# Mutating a minibinder against a Shewanella DUF6985 protein

The binder covered a patch of strands, loops and a short helical stretch on a DUF6985 domain-containing protein from Shewanella. This surface mixed aromatic and aliphatic side chains with several acidic ones.

Target sequence: MIHIFEQLTFRGFGWRTLMFSELMAAEVQLIVEGSADKPPQDWQRRTLDKFISLQRRLEIPVYRAIHAYYLDTIKERQVVEPIDIEQLKQQLTPTGIIINDLSEDDEEIGLLFECRWDPEHGLGVRLARWQIDEVGGQDICW

Starting binder, 63 residues: MKEERLKYLQENREDVLKLYEIWDKGEGFPVKPTSLFFFILENMPDKKFEYFKKELEEVIKKQ

Co-folded model of the target and the binder:
């Protein structure tokens, strides 16, 4: 079986390929940050392997954190009937997973979504050491 | 600093869009629409923005 990292190609900004994410229940783009001269590193591969093994356990905490962010966001928009988590998932389109090249110890993973209620900022989830570090616009993952 | 970055992106808007189109070919780029791409560029860490500028120079502005 060929590891996902063997399928990566450099296409500007980072090394990219498609992968299926059980957490996001979708095919998304895997982005491994790096440069044309610096191929994906072994520690980035290990970070991905850990994510794949942990992602089922992370699903509920991730979507609960996204829902909490949504509720905080709509307080200023006078929304009459907030949607629940299952309806929330229908407002999100998973698009990507980012593995940074800055710090091995942080084991940072960025999860990217298109966001129907905030298309101008999208939605990003930053995981650090397998805990939700921040939910916000997609910019927090880059 | 932020003013300089915003000026750079404004002055190079057409080239930035050309680079986005290259990155979006095939399997696509996960950041859509282009306004979100600019939002990300405006707010990313300085180190990553410098890498972006180098990529723009090498791919678009290269002779």
């Amino acid at each position: 079986m060929i590891h996902i990292f063997e399928q990566l190609t450099f296409r500007g900004f980072g090394w990219r390929t498609l992968m299926f994410s059980e957490l996001m229940a979708a095919e998304v783009q895997l982005i491994v940050e790096g440069s044309a001269d610096k191929p994906p590193q072994d520690w980035q591969r290990r970070t991905l392997d850990k994510f794949i093994s942990l992602q089922r356990r992370l699903e509920i905490p991730v979507y609960r954190a996204i829902h909490a962010y949504y509720l905080d966001t709509i307080k200023e928009r006078q929304v009459v009937e907030p949607i629940d988590i299952e309806q929330l998932k229908q407002q999100l389109t998973p698009t990507g997973i980012i593995i940074n090249d800055l710090s091995e110890d942080d084991e940072e993973i960025g999860l990217l979504f298109e966001c129907r209620w905030d298309p101008e900022h999208g939605l990003g989830v930053r995981l650090a050491r397998w805990q939700i570090d921040e939910v916000g616009g997609q910019d927090i993952c880059w | 600093m932020k003013e300089e970055r915003l000026k750079y992106l404004q002055e190079n808007r057409e080239d930035v869009l050309k680079l986005y189109e290259i990155w979006d070919k095939g399997e696509g780029f996960p950041v859509k629409p282009t306004s979100l791409f600019f939002f990300i560029l405006e707010n990313m860490p300085d180190k990553k923005f410098e890498y972006f500028k180098k990529e723009l120079e090498e791919v678009i502005k290269k002779q």

The binder's first helix lay against target R11, G12 and F13, and the following loop crossed target Q29 and I31. Its second helix covered target H121, Q138 and D139, and its third reached target E33 and L102. Several segments met at target W142.

Every structure and binding outcome here was computed, not measured. Each mutant was built on and compared with the baseline, the best binder up to that point.

## D24R, E27Y, K48H

Binder D24 had no steady contact, while E27 and K48 formed salt bridges with target R11 and E33, respectively. The mutant underperformed in silico and had no reliable pose. Removing both bridges may have contributed.

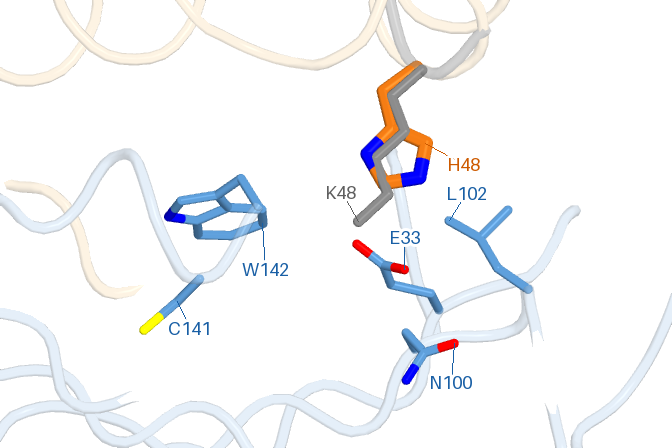
K48H overlaid on the baseline pose near target E33, L102 and W142, with the old side chain gray, the new one orange and target residues blue. Throughout, dashed lines are the polar contacts of just the one model drawn; the text counts only contacts that most of the models share.

## E27L

Besides pairing with target R11, E27 in the first helix touched target L18. Computed binding went up with leucine, and this mutant became the baseline. L27 lay against target R11, T17, L18 and Q29 and kept the backbone hydrogen bond to Q29. Nonpolar packing was apparently worth more here than the salt bridge.

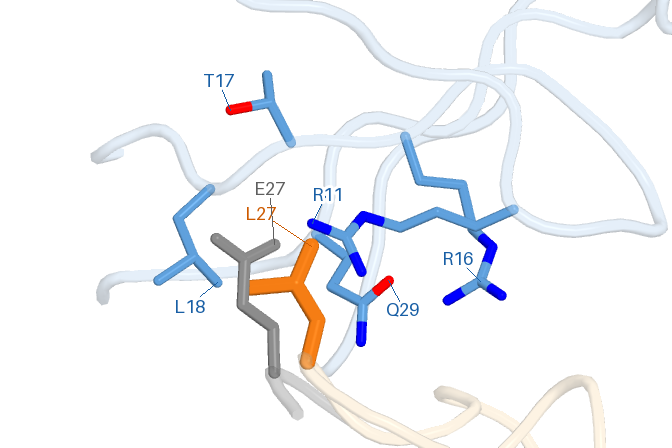
E27L beside target R11, T17, L18 and Q29.

## K32E

Binder loop residue K32 only grazed target E114. Reversing its charge brought a predicted loss. The pose was uncertain, so repulsion between the two glutamates remained a conjecture.

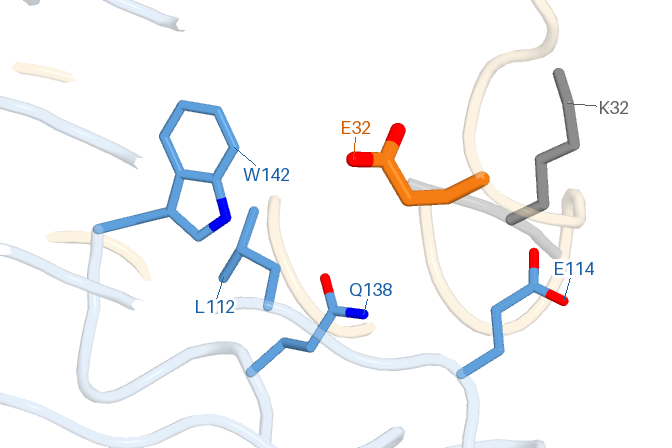
K32E near target L112 and E114.

## V31A, P33L, M44I

In the binder's loops, V31 touched target W142, P33 brushed target P119, and M44 rested on target F13. The mutant was inferior by the score. A31 lost its contact, L33 packed against target P119, and I44 moved to target W142. Shortening V31 may have cost useful packing, though its effect was not isolated.

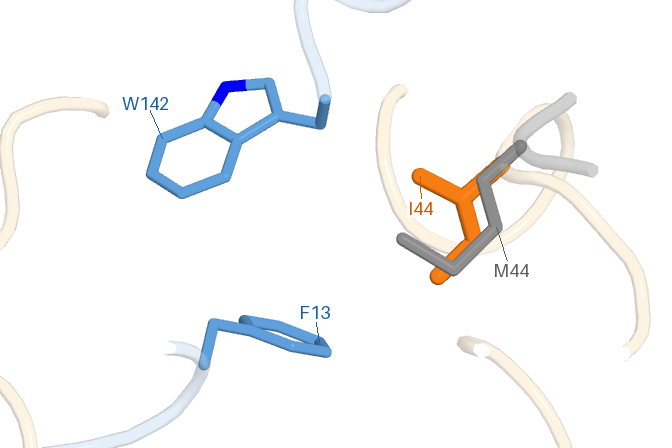
M44I with target F13 and W142.

## L27M, L36I, K47R

Binder L27 sat against target T17 and L18, L36 met target H121 and Q138, and K47 skimmed target L102. Computed binding went down. Although all three mutations were conservative, no dependable pose emerged to explain the loss.

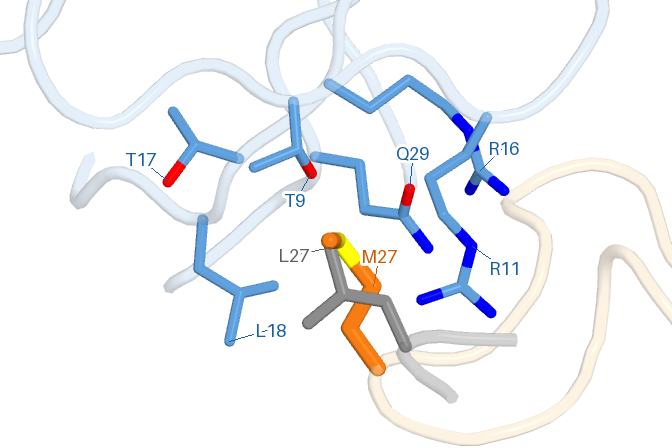
L27M near target R11, T17, L18 and Q29.

## L27K

Binder L27 contacted target R11, T17, L18 and Q29. Lysine underperformed in silico. It made only glancing contact with target R11 and Q29, plausibly because a positive charge suited neither the nearby arginine nor the nonpolar patch.

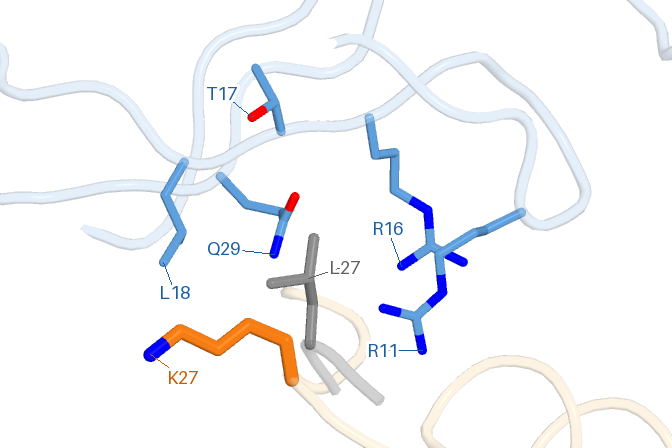
L27K beside target R11, L18 and Q29.

## W23I, L27H

Binder W23 covered target G12 and F13, while L27 occupied the patch around target L18. The predicted loss was large, and the binder could not be placed with confidence. Isoleucine may have been a poor substitute for the broad indole ring, but histidine could also have been responsible.

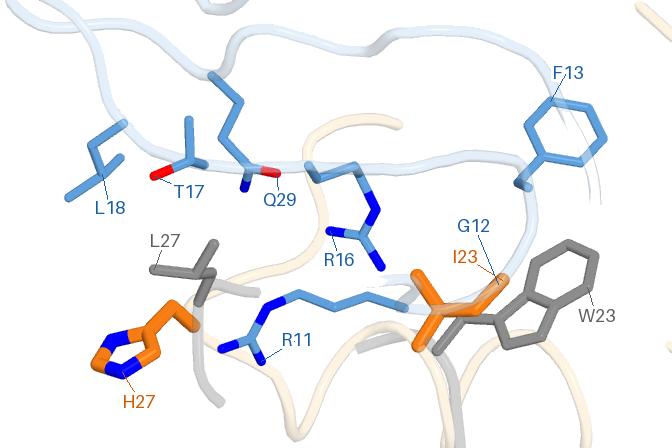
W23I and L27H overlaid on the baseline pose near target G12, F13 and L18.

## S35T, K47E, K48F

Binder S35 and K47 lightly touched target E120 and L102, respectively. K48 paired with target E33 and hydrogen-bonded to the backbone of target W142. Computed binding fell sharply, with no trustworthy pose. Removing two positive charges and adding a negative one near an acidic surface was a possible cause.

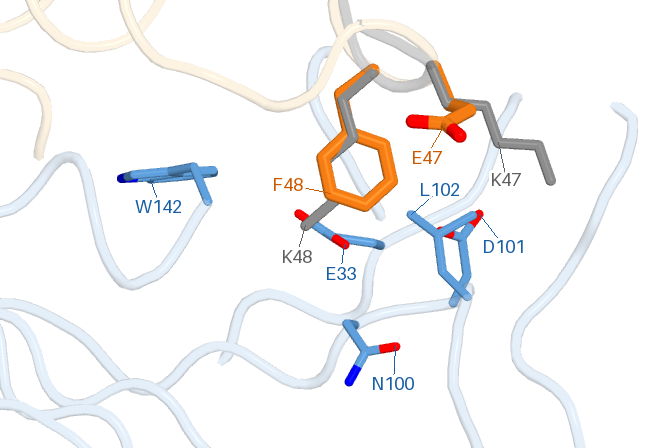
K47E and K48F overlaid on the baseline pose near target E33, D101 and L102.

## K25H, P45K

Binder K25 had marginal contact with target R11, as did P45 with target W142. This mutant was far inferior by the score and lacked a settled pose. Such faint contacts did not explain the result; proline may have helped shape the turn before the third helix.

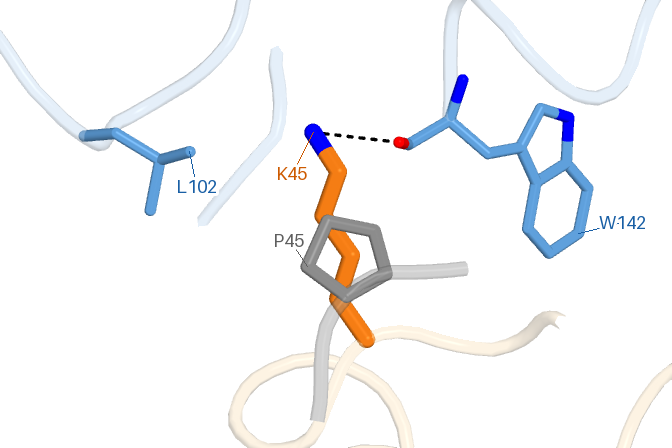
P45K near target L102 and W142.

## P30A

Binder P30 rested on target strand residues Q29 and I31. Alanine gave a predicted loss. A30 touched target Q29 and T95, while the backbone hydrogen bonds linking binder W23 and L27 to target R16 and Q29 disappeared and others formed to target R11. The proline ring probably helped hold this segment in position.

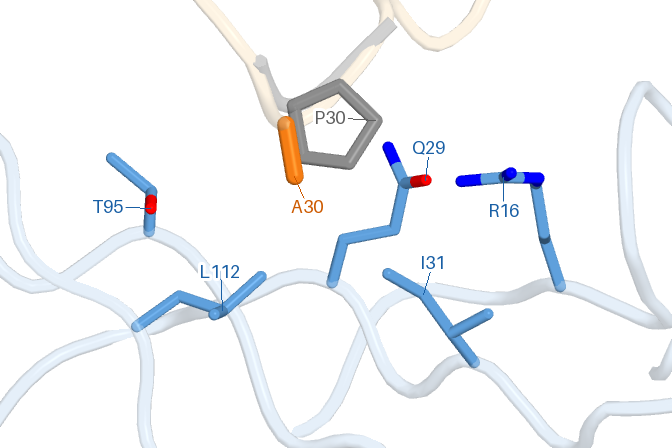
P30A with target Q29, I31 and T95.

## I40V, N43H, K47L

Binder I40 contacted target Q138, D139 and W142, N43 also met that aspartate, and K47 grazed target L102. The mutant underperformed in silico. Without a reliable pose, reduced packing by the smaller valine was only one candidate explanation.

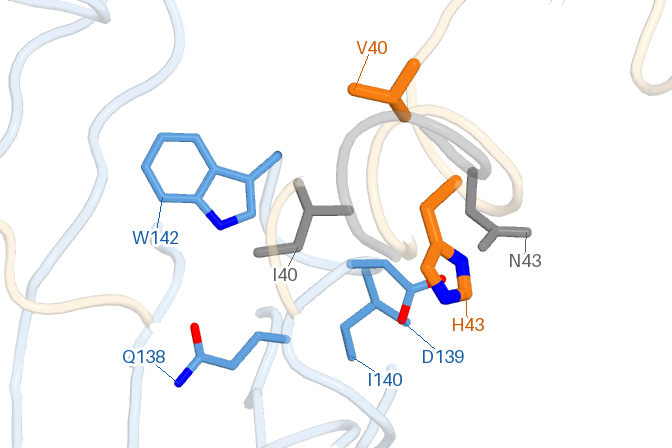
I40V and N43H overlaid on the baseline pose near target Q138, D139 and W142.

## I40W

This mutation changed only I40, the second-helix residue facing target Q138, D139 and W142. Computed binding dropped, and the placement became uncertain. Tryptophan was probably too bulky for the space.

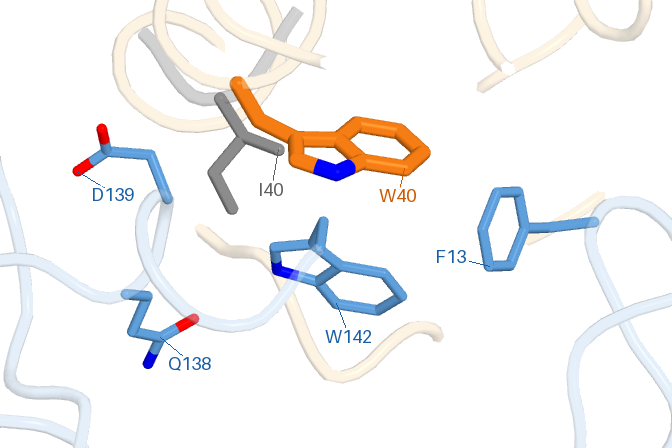
I40W among target F13, Q138, D139 and W142.

## V31P, K32F

Binder V31 leaned on target W142, and K32 just reached target E114. A large predicted loss followed, with no convincing pose. A second proline directly after binder P30 may have distorted the loop, although phenylalanine's share was unknown.

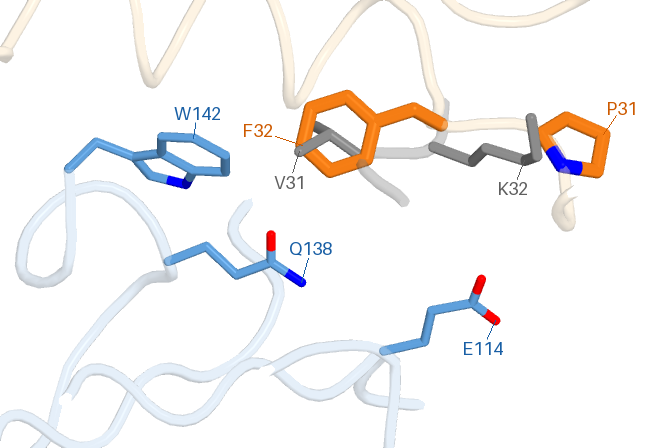
V31P and K32F overlaid on the baseline pose near target E114 and W142.

## L27Y, F39T, K48H

Binder L27 lay on the patch around target L18, F39 touched target H121 and D139, and K48 bridged to target E33. The mutant outperformed the baseline in silico and replaced it.

Y27 kept much of the packing and hydrogen-bonded to the backbone of target R16. T39 retained contact with target D139, and H48 hydrogen-bonded to target D101 while touching target L102. The new bonds may have helped, but no mutation was isolated. Y27 and H48 had also appeared in the first mutant, so their value seemed to depend on context.

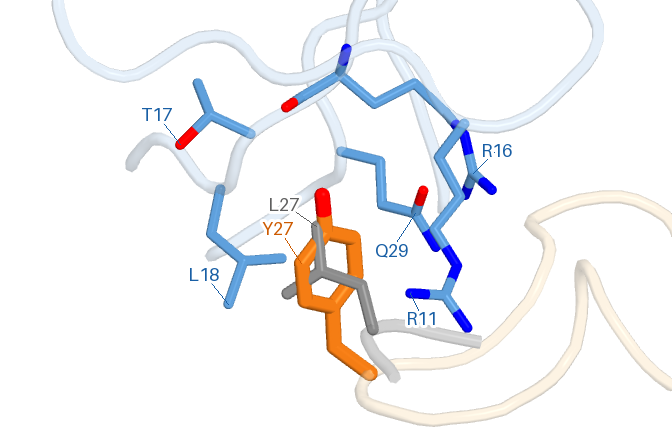
L27Y beside target R16, T17, L18 and Q29.

## P30D, F52P, E55F

Binder P30 contacted target Q29, I31 and W142. In the third helix, F52 met target F13 and E55 met target F10. Computed binding went down steeply. None of the new residues held a steady contact. Aspartate likely suited the nonpolar contacts poorly, and proline may have disrupted the helix.

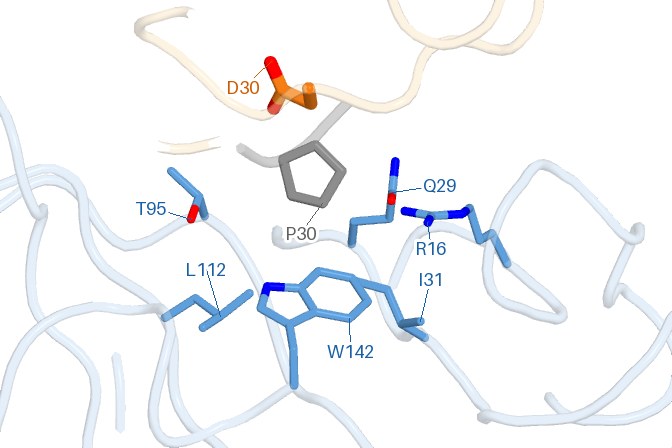
P30D near target Q29, I31 and W142.

## M1S, E58K

Neither the binder's terminal M1 nor its third-helix E58 touched the target consistently. The mutant was superior by the score, and both mutations were kept. S1 made no steady contact and K58 only brushed target A36, so contacts did not explain the gain.

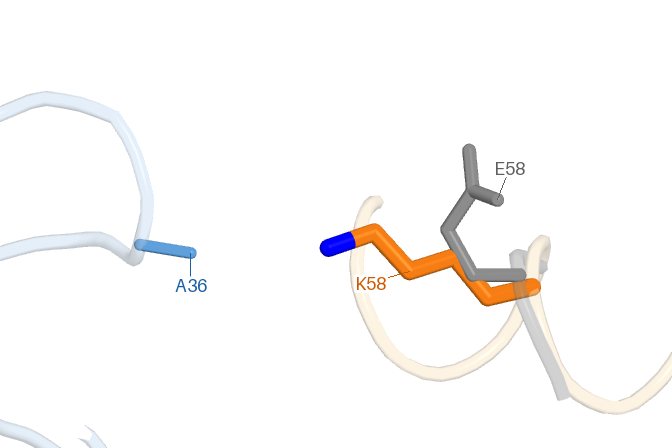
E58K near target A36.

## D15Y, K32E, E42V

Binder D15 and E42 had no stable target partners, while K32 skimmed target E114 and P119. The mutant underperformed by a wide margin in silico. The new residues made no lasting contacts, and binder W23 and Y27 lost their hydrogen bonds to target R16. The cause remained unclear.

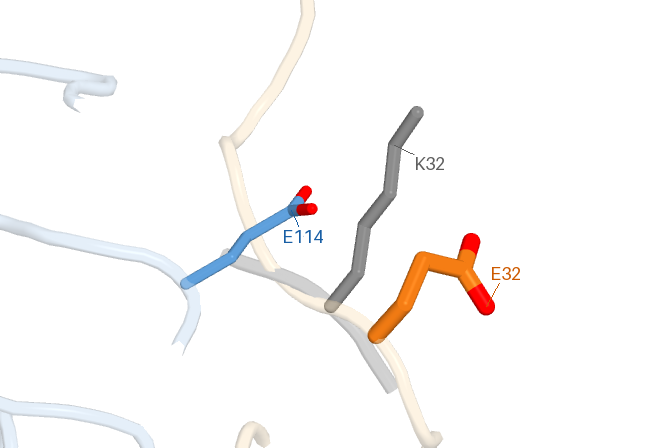
K32E with target E114.

## D24R, K32E, T34A

Binder D24 and T34 lacked steady contacts, and K32 again lay at the edge of target E114 and P119. The result was a predicted gain, and the mutant became the baseline.

R24 and A34 held no steady contacts, and E32 sat near the like charge of target E114. Elsewhere, binder Y27, F29 and P45 gained packing on target F13, W142 and L102, respectively, while hydrogen bonds to target R16 and T17 were lost. An indirect adjustment of the interface may have outweighed the charge mismatch. Given its earlier results, K32E itself could not be credited.

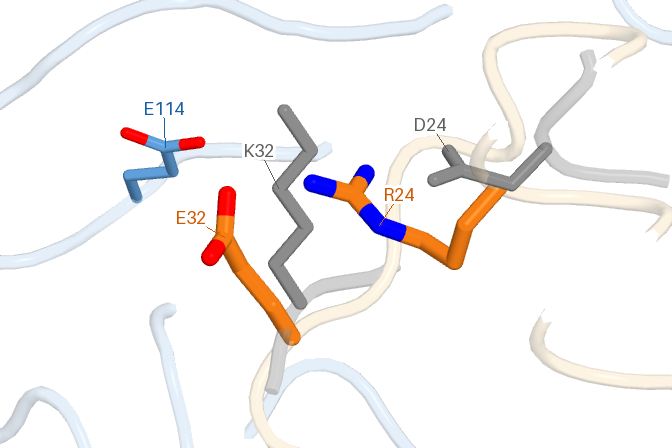
K32E and D24R, with target E114 drawn.

## The final design

The best design carried M1S, D24R, E27Y, K32E, T34A, F39T, K48H and E58K. It was far superior to the start by the score, and its interface was confidently predicted.

Final sequence: SKEERLKYLQENREDVLKLYEIWRKGYGFPVEPASLFFTILENMPDKHFEYFKKELEKVIKKQ

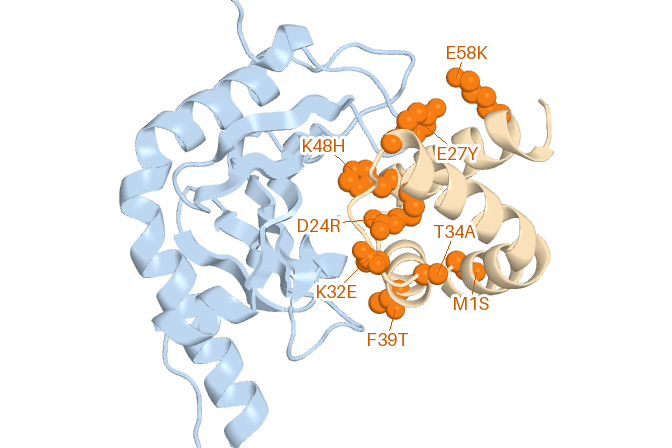
The final complex, with the target pale blue, the binder pale orange and side chains that differ from the start as orange spheres.

## What the predictions favored

The predictions favored aromatic and nonpolar cover for target F13 and W142. Binder W23, Y27 and F29 covered the former, and binder F29, V31, I40 and M44 the latter. Single mutations gave the firmest lessons: leucine was preferred to glutamate or lysine at binder position 27, proline to alanine at 30, and isoleucine to tryptophan at 40.

Along the acidic part of the site, the final model used hydrogen-bond donors. Binder K47, H48 and Y51 engaged target D101, H48 also bonded to target E33, and S35 bonded to target E120. None of these binder residues was tested alone.

The predictions argued against a charge at binder position 27, extra bulk at 40 and replacement of P30. With less certainty, because the mutations came in groups, they also disfavored losing W23 or P45, placing proline at 31 or 52, and combining an acidic residue at 47 with phenylalanine at 48. Glutamate at 32 was favored only alongside D24R and T34A.